The target is a UspA domain-containing protein from rice, Oryza sativa subsp. japonica.

Target sequence: MAGEGGAEEEKVYVAVGGEPERCLPTLRWALSYTPAGSTLVLLYVHRPDAMIPIFTGARVPVCVLKDEVINVHRQKERSIVQERLRIFTAECESKQVHTEVIIAENDSIGLGIVKLIEEHKIGTLIMGAGYYGQTS

Starting nanobody, numbered sequentially along its chain: QVQLVESGGGLVQAGGSLRLSCVVSGSYFNSGVLGWYRQAPGKQRELVAAIDFFDSTTYVDSVKGRFTISKDNAKKTVYLQMNSLKPEDTADYFCNLESVLPSIGEVWGQGTQVTVSS

Modelled complex:
């Protein structure tokens, strides 16, 4: 049977770009509605911190920091994203759902999501209201 | 399932250049950290270069400024450009994927030999 409607053919798209406690309920809900034989695709858009904490606890704009300090912080950010993704993918695979991941970076979460929707021609995207309800 | 296929190794004179390629099968190319490791005879396998899913790169000190890791998402290929090669760079070079997907985990290629003659 020919696939129509884009993402419905064999893929279900879910945005999970936040804390596991906030995103796991949405992911579990999406898993419960994923048809047998479909692939679940996790979308994660990371927004690099524009304000980085310094040793005093204050947060300062990246533009006033040395590259060395920025790079150390970016590595911490990437480690957190990696750990979150491992948690989300483990959840999906524990339900024996074939899983793919699309990871992107954007200074605006909303623009990052729109860009992925256009690029991958996503017809339906599952999102938790709490995660993507904040302004970019 | 997931296969990593290296190519581009060979014999080269000291000071020369080689470009290694690693093709990653399927839709798992951007599912984790891609890397190049090397193993010289009698030595442990060591990280040479890695590139994560945000294109951030890491290099072992001995190759900084001489080697460049890069990737082509359309071709699902990760590259290692090796310039100013030294005899000490002689080793088997292996492509590695550390996926965030539990069913994939860590995957290795079969390796490609690089020999640098003085």
């Amino acid at each position: 049977m020919a696939g129509e409607g884009g993402a419905e053919e064999e893929k279900v798209y879910v945005a999970v770009g936040g804390e596991p406690e906030r995103c796991l309920p949405t992911l579990r809900w999406a898993l419960s509605y994923t048809p047998a034989g479909s692939t679940l695709v996790l979308l994660y858009v990371h927004r690099p911190d524009a304000m980085i904490p310094i040793f005093t606890g204050a947060r300062v704009p990246v533009c006033v920091l040395k590259d060395e300090v920025i790079n150390v912080h970016r590595q911490k950010e990437r480690s957190i994203v990696q750990e979150r993704l491992r948690i989300f993918t483990a959840e999906c695979e524990s339900k024996q759902v074939h899983t793919e991941v699309i990871i992107a970076e954007n200074d605006s979460i909303g623009l990052g999501i729109v860009k992925l929707i256009e690029e991958h021609k996503i017809g339906t995207l599952i999102m938790g209201a709490g995660y993507y309800g904040q302004t970019s | 399932q997931v296969q990593l296929v290296e190519s581009g190794g060979g014999l080269v004179q000291a000071g020369g250049s080689l470009r290694l390629s690693c093709v990653v099968s399927g839709s798992y190319f951007n599912s984790g950290v891609l890397g190049w490791y090397r193993q010289a005879p009698g030595k442990q396998r060591e990280l040479v270069a890695a590139i994560d899913f945000f294109d951030s790169t890491t290099y072992v000190d001995s190759v900084k400024g001489r080697f460049t890791i890069s990737k082509d998402n359309a071709k699902k290929t990760v590259y290692l450009q090796m310039n100013s090669l030294k005899p000490e760079d002689t080793a088997d070079y292996f492509c590695n994927l550390e996926s965030v997907l539990p069913s994939i985990g860590e995957v290795w290629g079969q390796g490609t030999q690089v020999t640098v003659s003085s």

All structures and binding effects described here are computed predictions, not laboratory measurements.

The first mutant combines D52G and F53I in CDR2 with V100P in CDR3. In the starting nanobody, our initial template, Asp52 forms a salt bridge with target Arg78, and Phe53 rests against target Val81, Gln82 and Ile103. Val100 touches target Leu85 and makes a backbone hydrogen bond to Thr89. If we introduce these substitutions, what we see is looser predicted binding, so the template stays. The mutant cannot be placed reliably on the target. Losing a charge pair, removing a ring or constraining the backbone with proline could each be responsible.

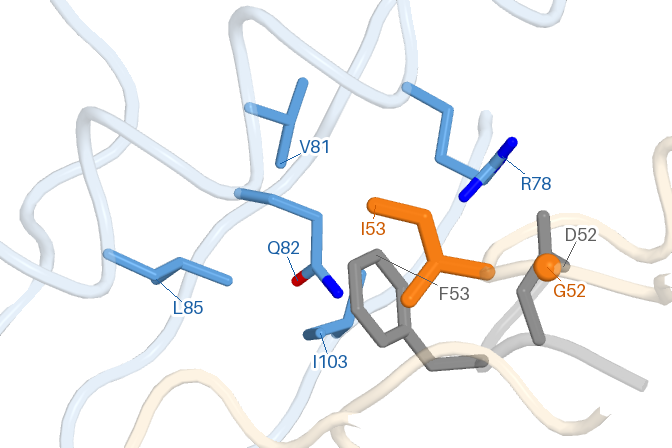
F53I and D52G near target Arg78, Val81, Gln82, Leu85 and Ile103, with old side chains in gray, new ones in orange and target residues in blue. These views use one predicted model apiece and draw its polar contacts as dashes; the description keeps to bonds found in a majority of the models.

Next come L34T, T58N and E98D, one in each CDR, replacing residues with no consistent target contact. As a variant of the template, this mutant is predicted to be a stronger binder, and all three substitutions are carried forward. Asp98 forms a salt bridge with target Arg86, Asn58 grazes target Gln75, and Thr34 still has no steady partner. Binder Phe54 also gains contact with target Ala104. The shorter acid may present its charge to the arginine better, though this mutant cannot separate the contributions.

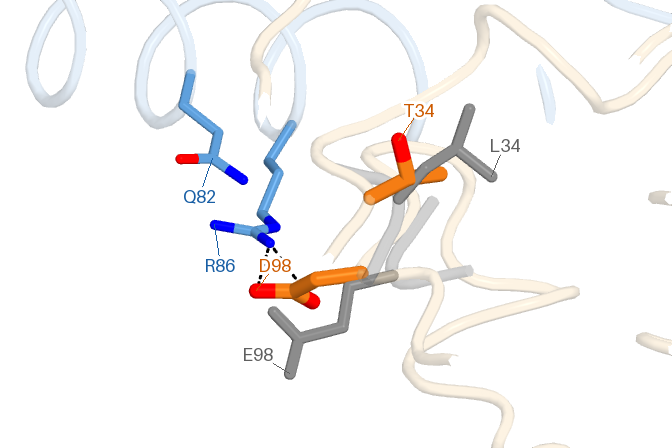
E98D and L34T, shown with target Gln82 and Arg86.

D98T replaces the aspartate that pairs with target Arg86. Carrying it, the nanobody is expected to bind worse than the template, so Asp98 stays. The neutral threonine only brushes the arginine. Because this substitution comes alone, it supports the inference that the salt bridge contributes.

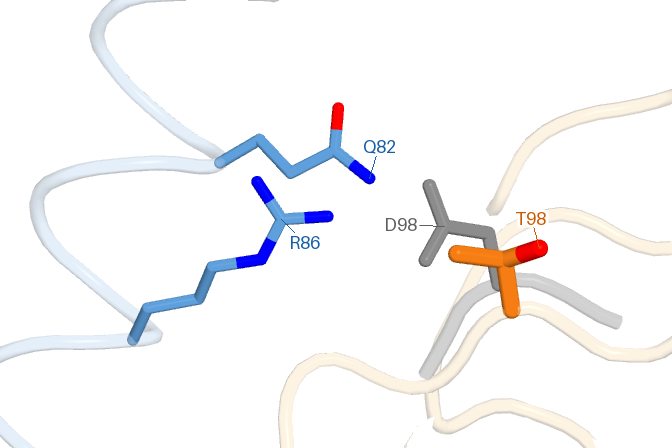
D98T beside target Gln82 and Arg86.

F54S changes a CDR2 ring that lies against target His46, Arg78, Val81, Ile103, Ala104 and Glu105. With serine here, the nanobody is predicted to attach far less firmly, and the template is unchanged. No dependable binding arrangement emerges. A small polar side chain probably cannot cover this patch, where a target helix meets strand residues.

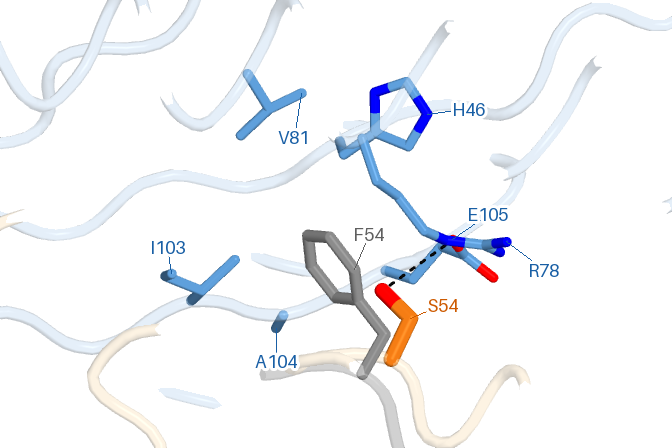
F54S among target His46, Arg78, Val81, Ile103, Ala104 and Glu105.

F54K swaps the same ring, whose neighbours include target Arg78 and Glu105, for a long, positively charged side chain. Predicted binding places this mutant far below the template, so we keep Phe54. Again the complex is too uncertain to read contacts from. Since neither serine nor lysine can stand in, the patch likely needs a broad nonpolar surface.

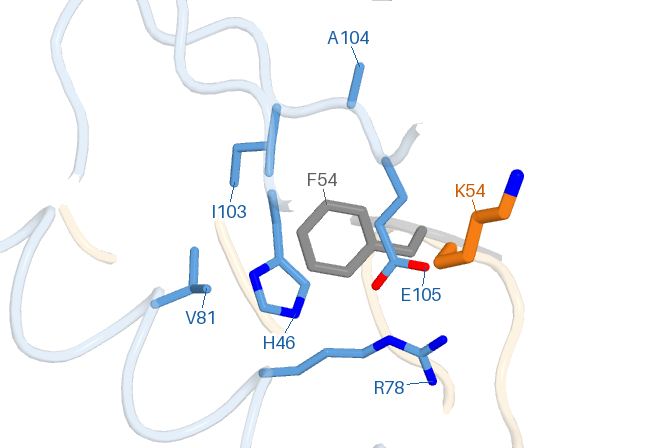
F54K among target His46, Arg78, Val81, Ile103, Ala104 and Glu105.

In CDR1, S31T adds a methyl group to a serine that only just reaches target Val101. According to the prediction, it probably makes no real difference to binding, and it is not carried forward. Thr31 sits more fully against that valine, and binder Phe53 picks up contact with target Val81. Extra contact in a model need not bring any benefit.

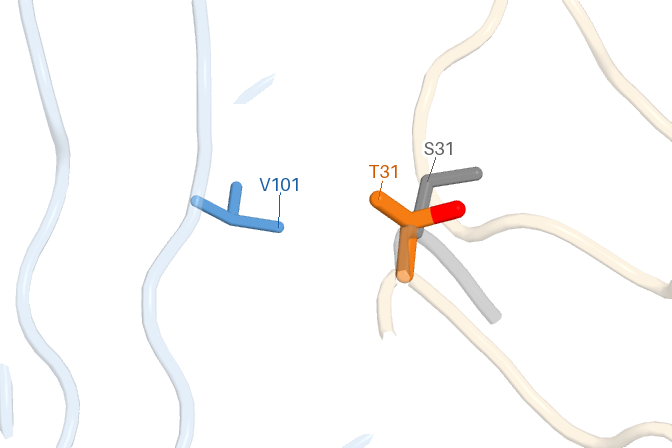
S31T next to target Val101.

S31Y puts a much larger residue in place of the same serine at the edge of target Val101. If we introduce it, we see looser binding in the prediction, so Ser31 remains. The tyrosine lies against target Glu100 and Val101 and hydrogen bonds to the latter's backbone, while binder Phe53 again meets target Val81. These added contacts do not explain the loss.

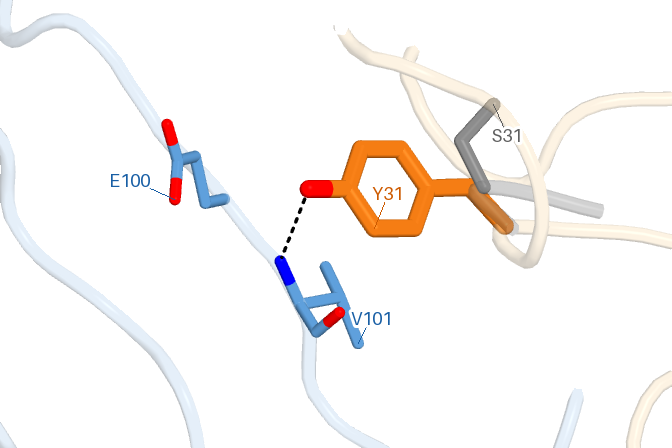
S31Y with target Glu100 and Val101.

In CDR3, L101F replaces a leucine that touches target Thr89, on a helix, and Thr99, on a strand. This variant of the template is modelled as a stronger binder and becomes the new template. Phe101 keeps both partners and extends to target Glu100 and Val101. Elsewhere, binder Phe53 gains target Val81, while binder Pro102 loses target Glu93. The larger, flat side chain plausibly spans the space between helix and strand better than leucine.

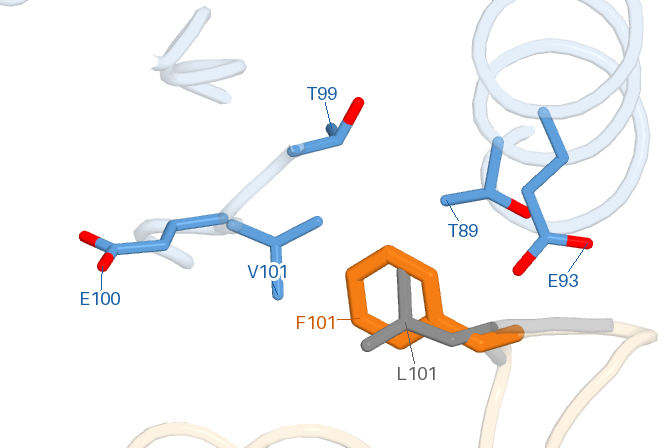
L101F with target Thr89, Glu93, Thr99, Glu100 and Val101.

V100Y alters the neighbouring binder residue, which in this template touches target Gln82 and Leu85 and makes a backbone hydrogen bond to Thr89. Carrying it, the nanobody is predicted to bind better than the template, so we adopt it. Tyr100 preserves those interactions and also lies against target Arg86, Thr89, Val101 and Ile103. Binder Asp98 gains a backbone hydrogen bond to target Gln82, while binder Ser27 and Phe101 both let go of target Glu100. Wider coverage of the helix and adjoining strand appears to outweigh those losses.

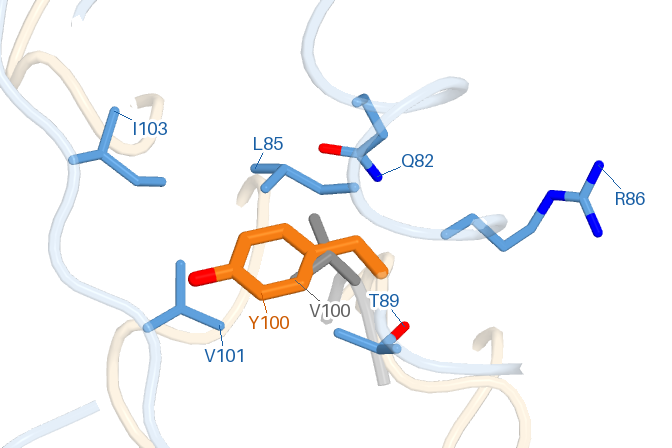
V100Y with target Gln82, Leu85, Arg86, Thr89, Val101 and Ile103.

V33I lengthens a CDR1 valine that skims target Gln82. With it, the nanobody is expected to attach about as firmly as before, and the template keeps Val33. The isoleucine settles against the glutamine, and binder Asn58 against target Gln75. Such modest contacts with flexible polar side chains may be worth little.

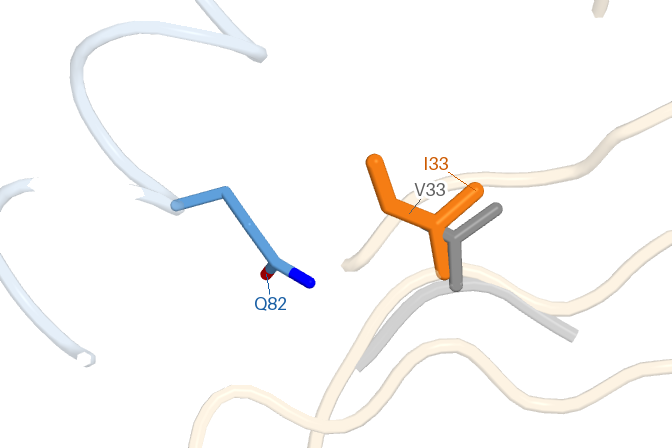
V33I beside target Gln82.

S99F introduces a ring in CDR3, where the binder's serine makes only glancing contact with target Gln82. Computed binding puts the mutant far below the template, and Ser99 stays. No trustworthy complex is obtained, so the cause is uncertain. The ring may crowd the target helix or distort the loop that positions binder Asp98 and Tyr100. A residue with little contact does not necessarily have room to grow.

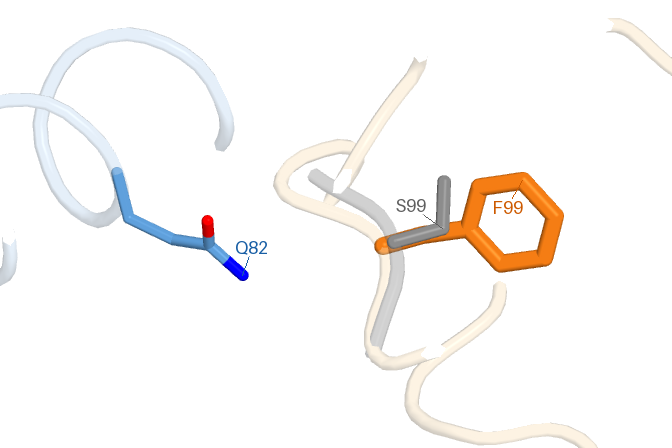
S99F laid onto the template's pose, near target Gln82.

Y28D exchanges a CDR1 tyrosine that has no lasting target contact for an acid. Judging by the prediction, it probably leaves binding about where it was, and it is not kept. Asp28 finds no steady partner either, which would explain why so different a side chain is tolerated.

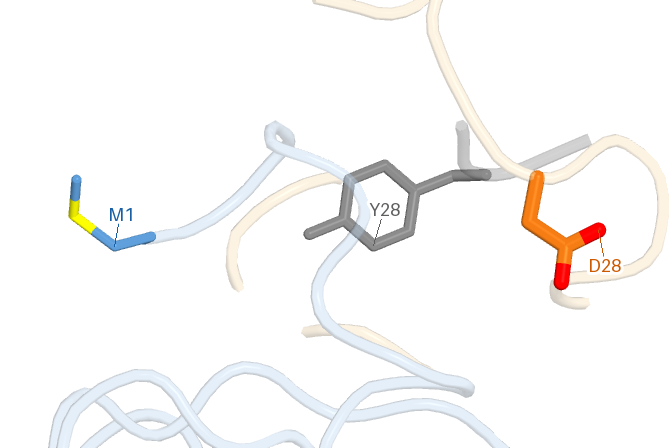
Y28D, shown with target Met1.

The next mutant pairs V33I with T57R in CDR2. Binder Val33 lightly touches target Gln82, and Thr57 has no regular contact. If we introduce both, what we see is essentially steady predicted binding, so the template stands. This time Ile33 only grazes the glutamine, suggesting that its earlier contact was marginal, and Arg57 does not consistently engage the target.

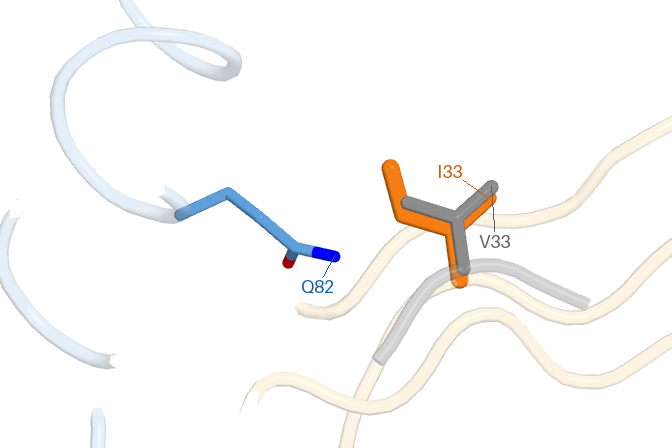
V33I from the double mutant, beside target Gln82.

S56G removes the side chain of a CDR2 serine that hydrogen bonds to target Arg78. As a variant of the template, it is a stronger predicted binder, and we carry it forward. Gly56 scarcely reaches the arginine, while binder Asn58 now rests against target Gln75. That contact also appeared with V33I alone, without benefit, so it is unlikely to be the whole explanation. Glycine allows backbone angles that are unfavorable for other residues and may let the loop sit more comfortably.

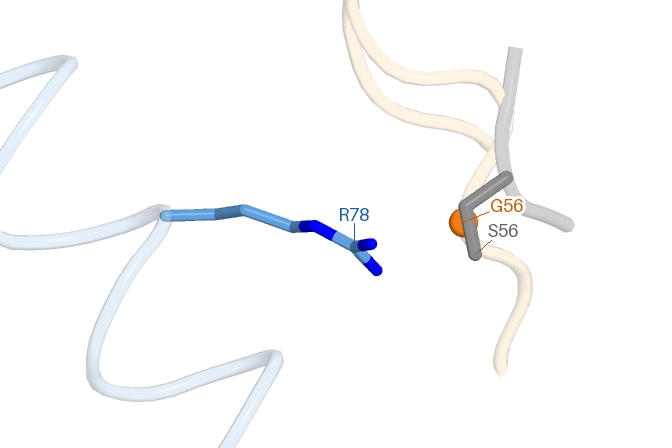
S56G near target Arg78.

F53L in CDR2 comes together with S103H in CDR3. Binder Phe53 touches target Val81, Gln82 and Ile103, while binder Ser103 hydrogen bonds to target Glu93 through both backbone and side chain. Carrying the pair, the nanobody is predicted to bind better than the template and replaces it. Leu53 retains target Val81 and Gln82 but gives up Ile103. His103 keeps the hydrogen bonding and also leans against target Glu93, which binder Pro102 touches again. A closer fit around this glutamate may explain the gain, but neither substitution is tested alone.

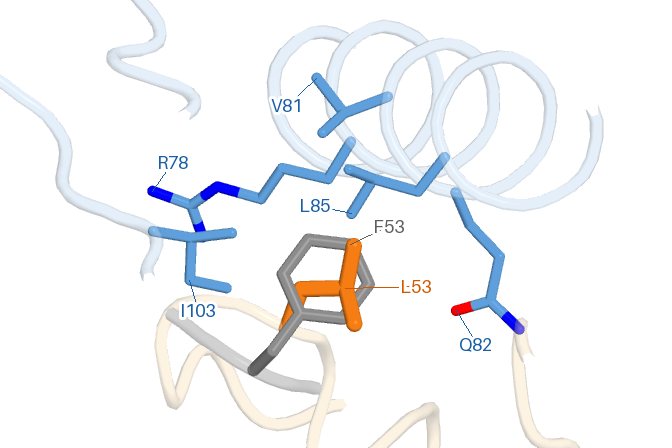
F53L with target Arg78, Val81, Gln82, Leu85 and Ile103.

The best design overall carries L34T, F53L, S56G, T58N, E98D, V100Y, L101F and S103H. It is predicted to bind far better than the starting nanobody, and its interface is modelled with confidence.

Final sequence: QVQLVESGGGLVQAGGSLRLSCVVSGSYFNSGVTGWYRQAPGKQRELVAAIDLFDGTNYVDSVKGRFTISKDNAKKTVYLQMNSLKPEDTADYFCNLDSYFPHIGEVWGQGTQVTVSS

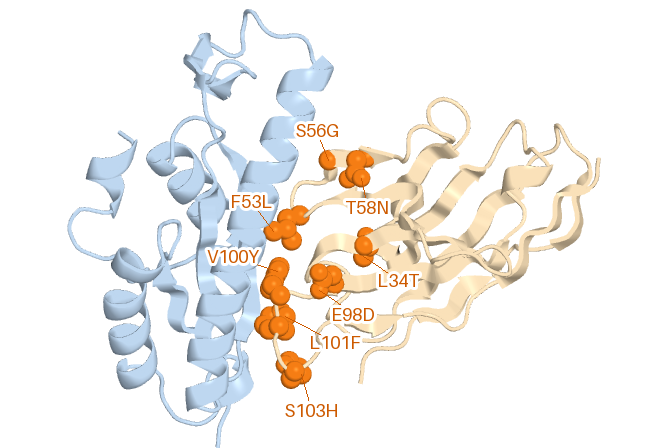
The whole final complex, with the target in pale blue, the nanobody in pale orange and side chains that differ from the start as orange spheres.

Against this target, the predictions favor a binder whose CDR2 and CDR3 cover the helical surface from Gln75 to Glu93 and the strand residues beside it. They favor aromatic side chains at binder positions 54, 100 and 101: Phe54 over the patch around target Val81 and Ile103, Tyr100 along target Gln82, Leu85 and Arg86, and Phe101 across target Thr89, Thr99 and Val101. Around these rings, the target's charged residues have polar partners. Binder Asp98 with target Arg86 is the best-supported pair. Binder Asp52 with target Arg78 and binder His103 with target Glu93 are also present, though never tested singly. Binder position 53 accommodates leucine, and position 56 does better with glycine than with serine.

The predictions argue against serine or lysine at binder position 54, loss of the acid at 98, a bulky ring at 31 or 99, and the combination of D52G, F53I and V100P. The substitutions tried at 28, 33 and 57 bring no clear benefit. Added bulk is favored most clearly at binder positions 100 and 101, where a nonpolar side chain already lies against the target and a ring can extend its reach.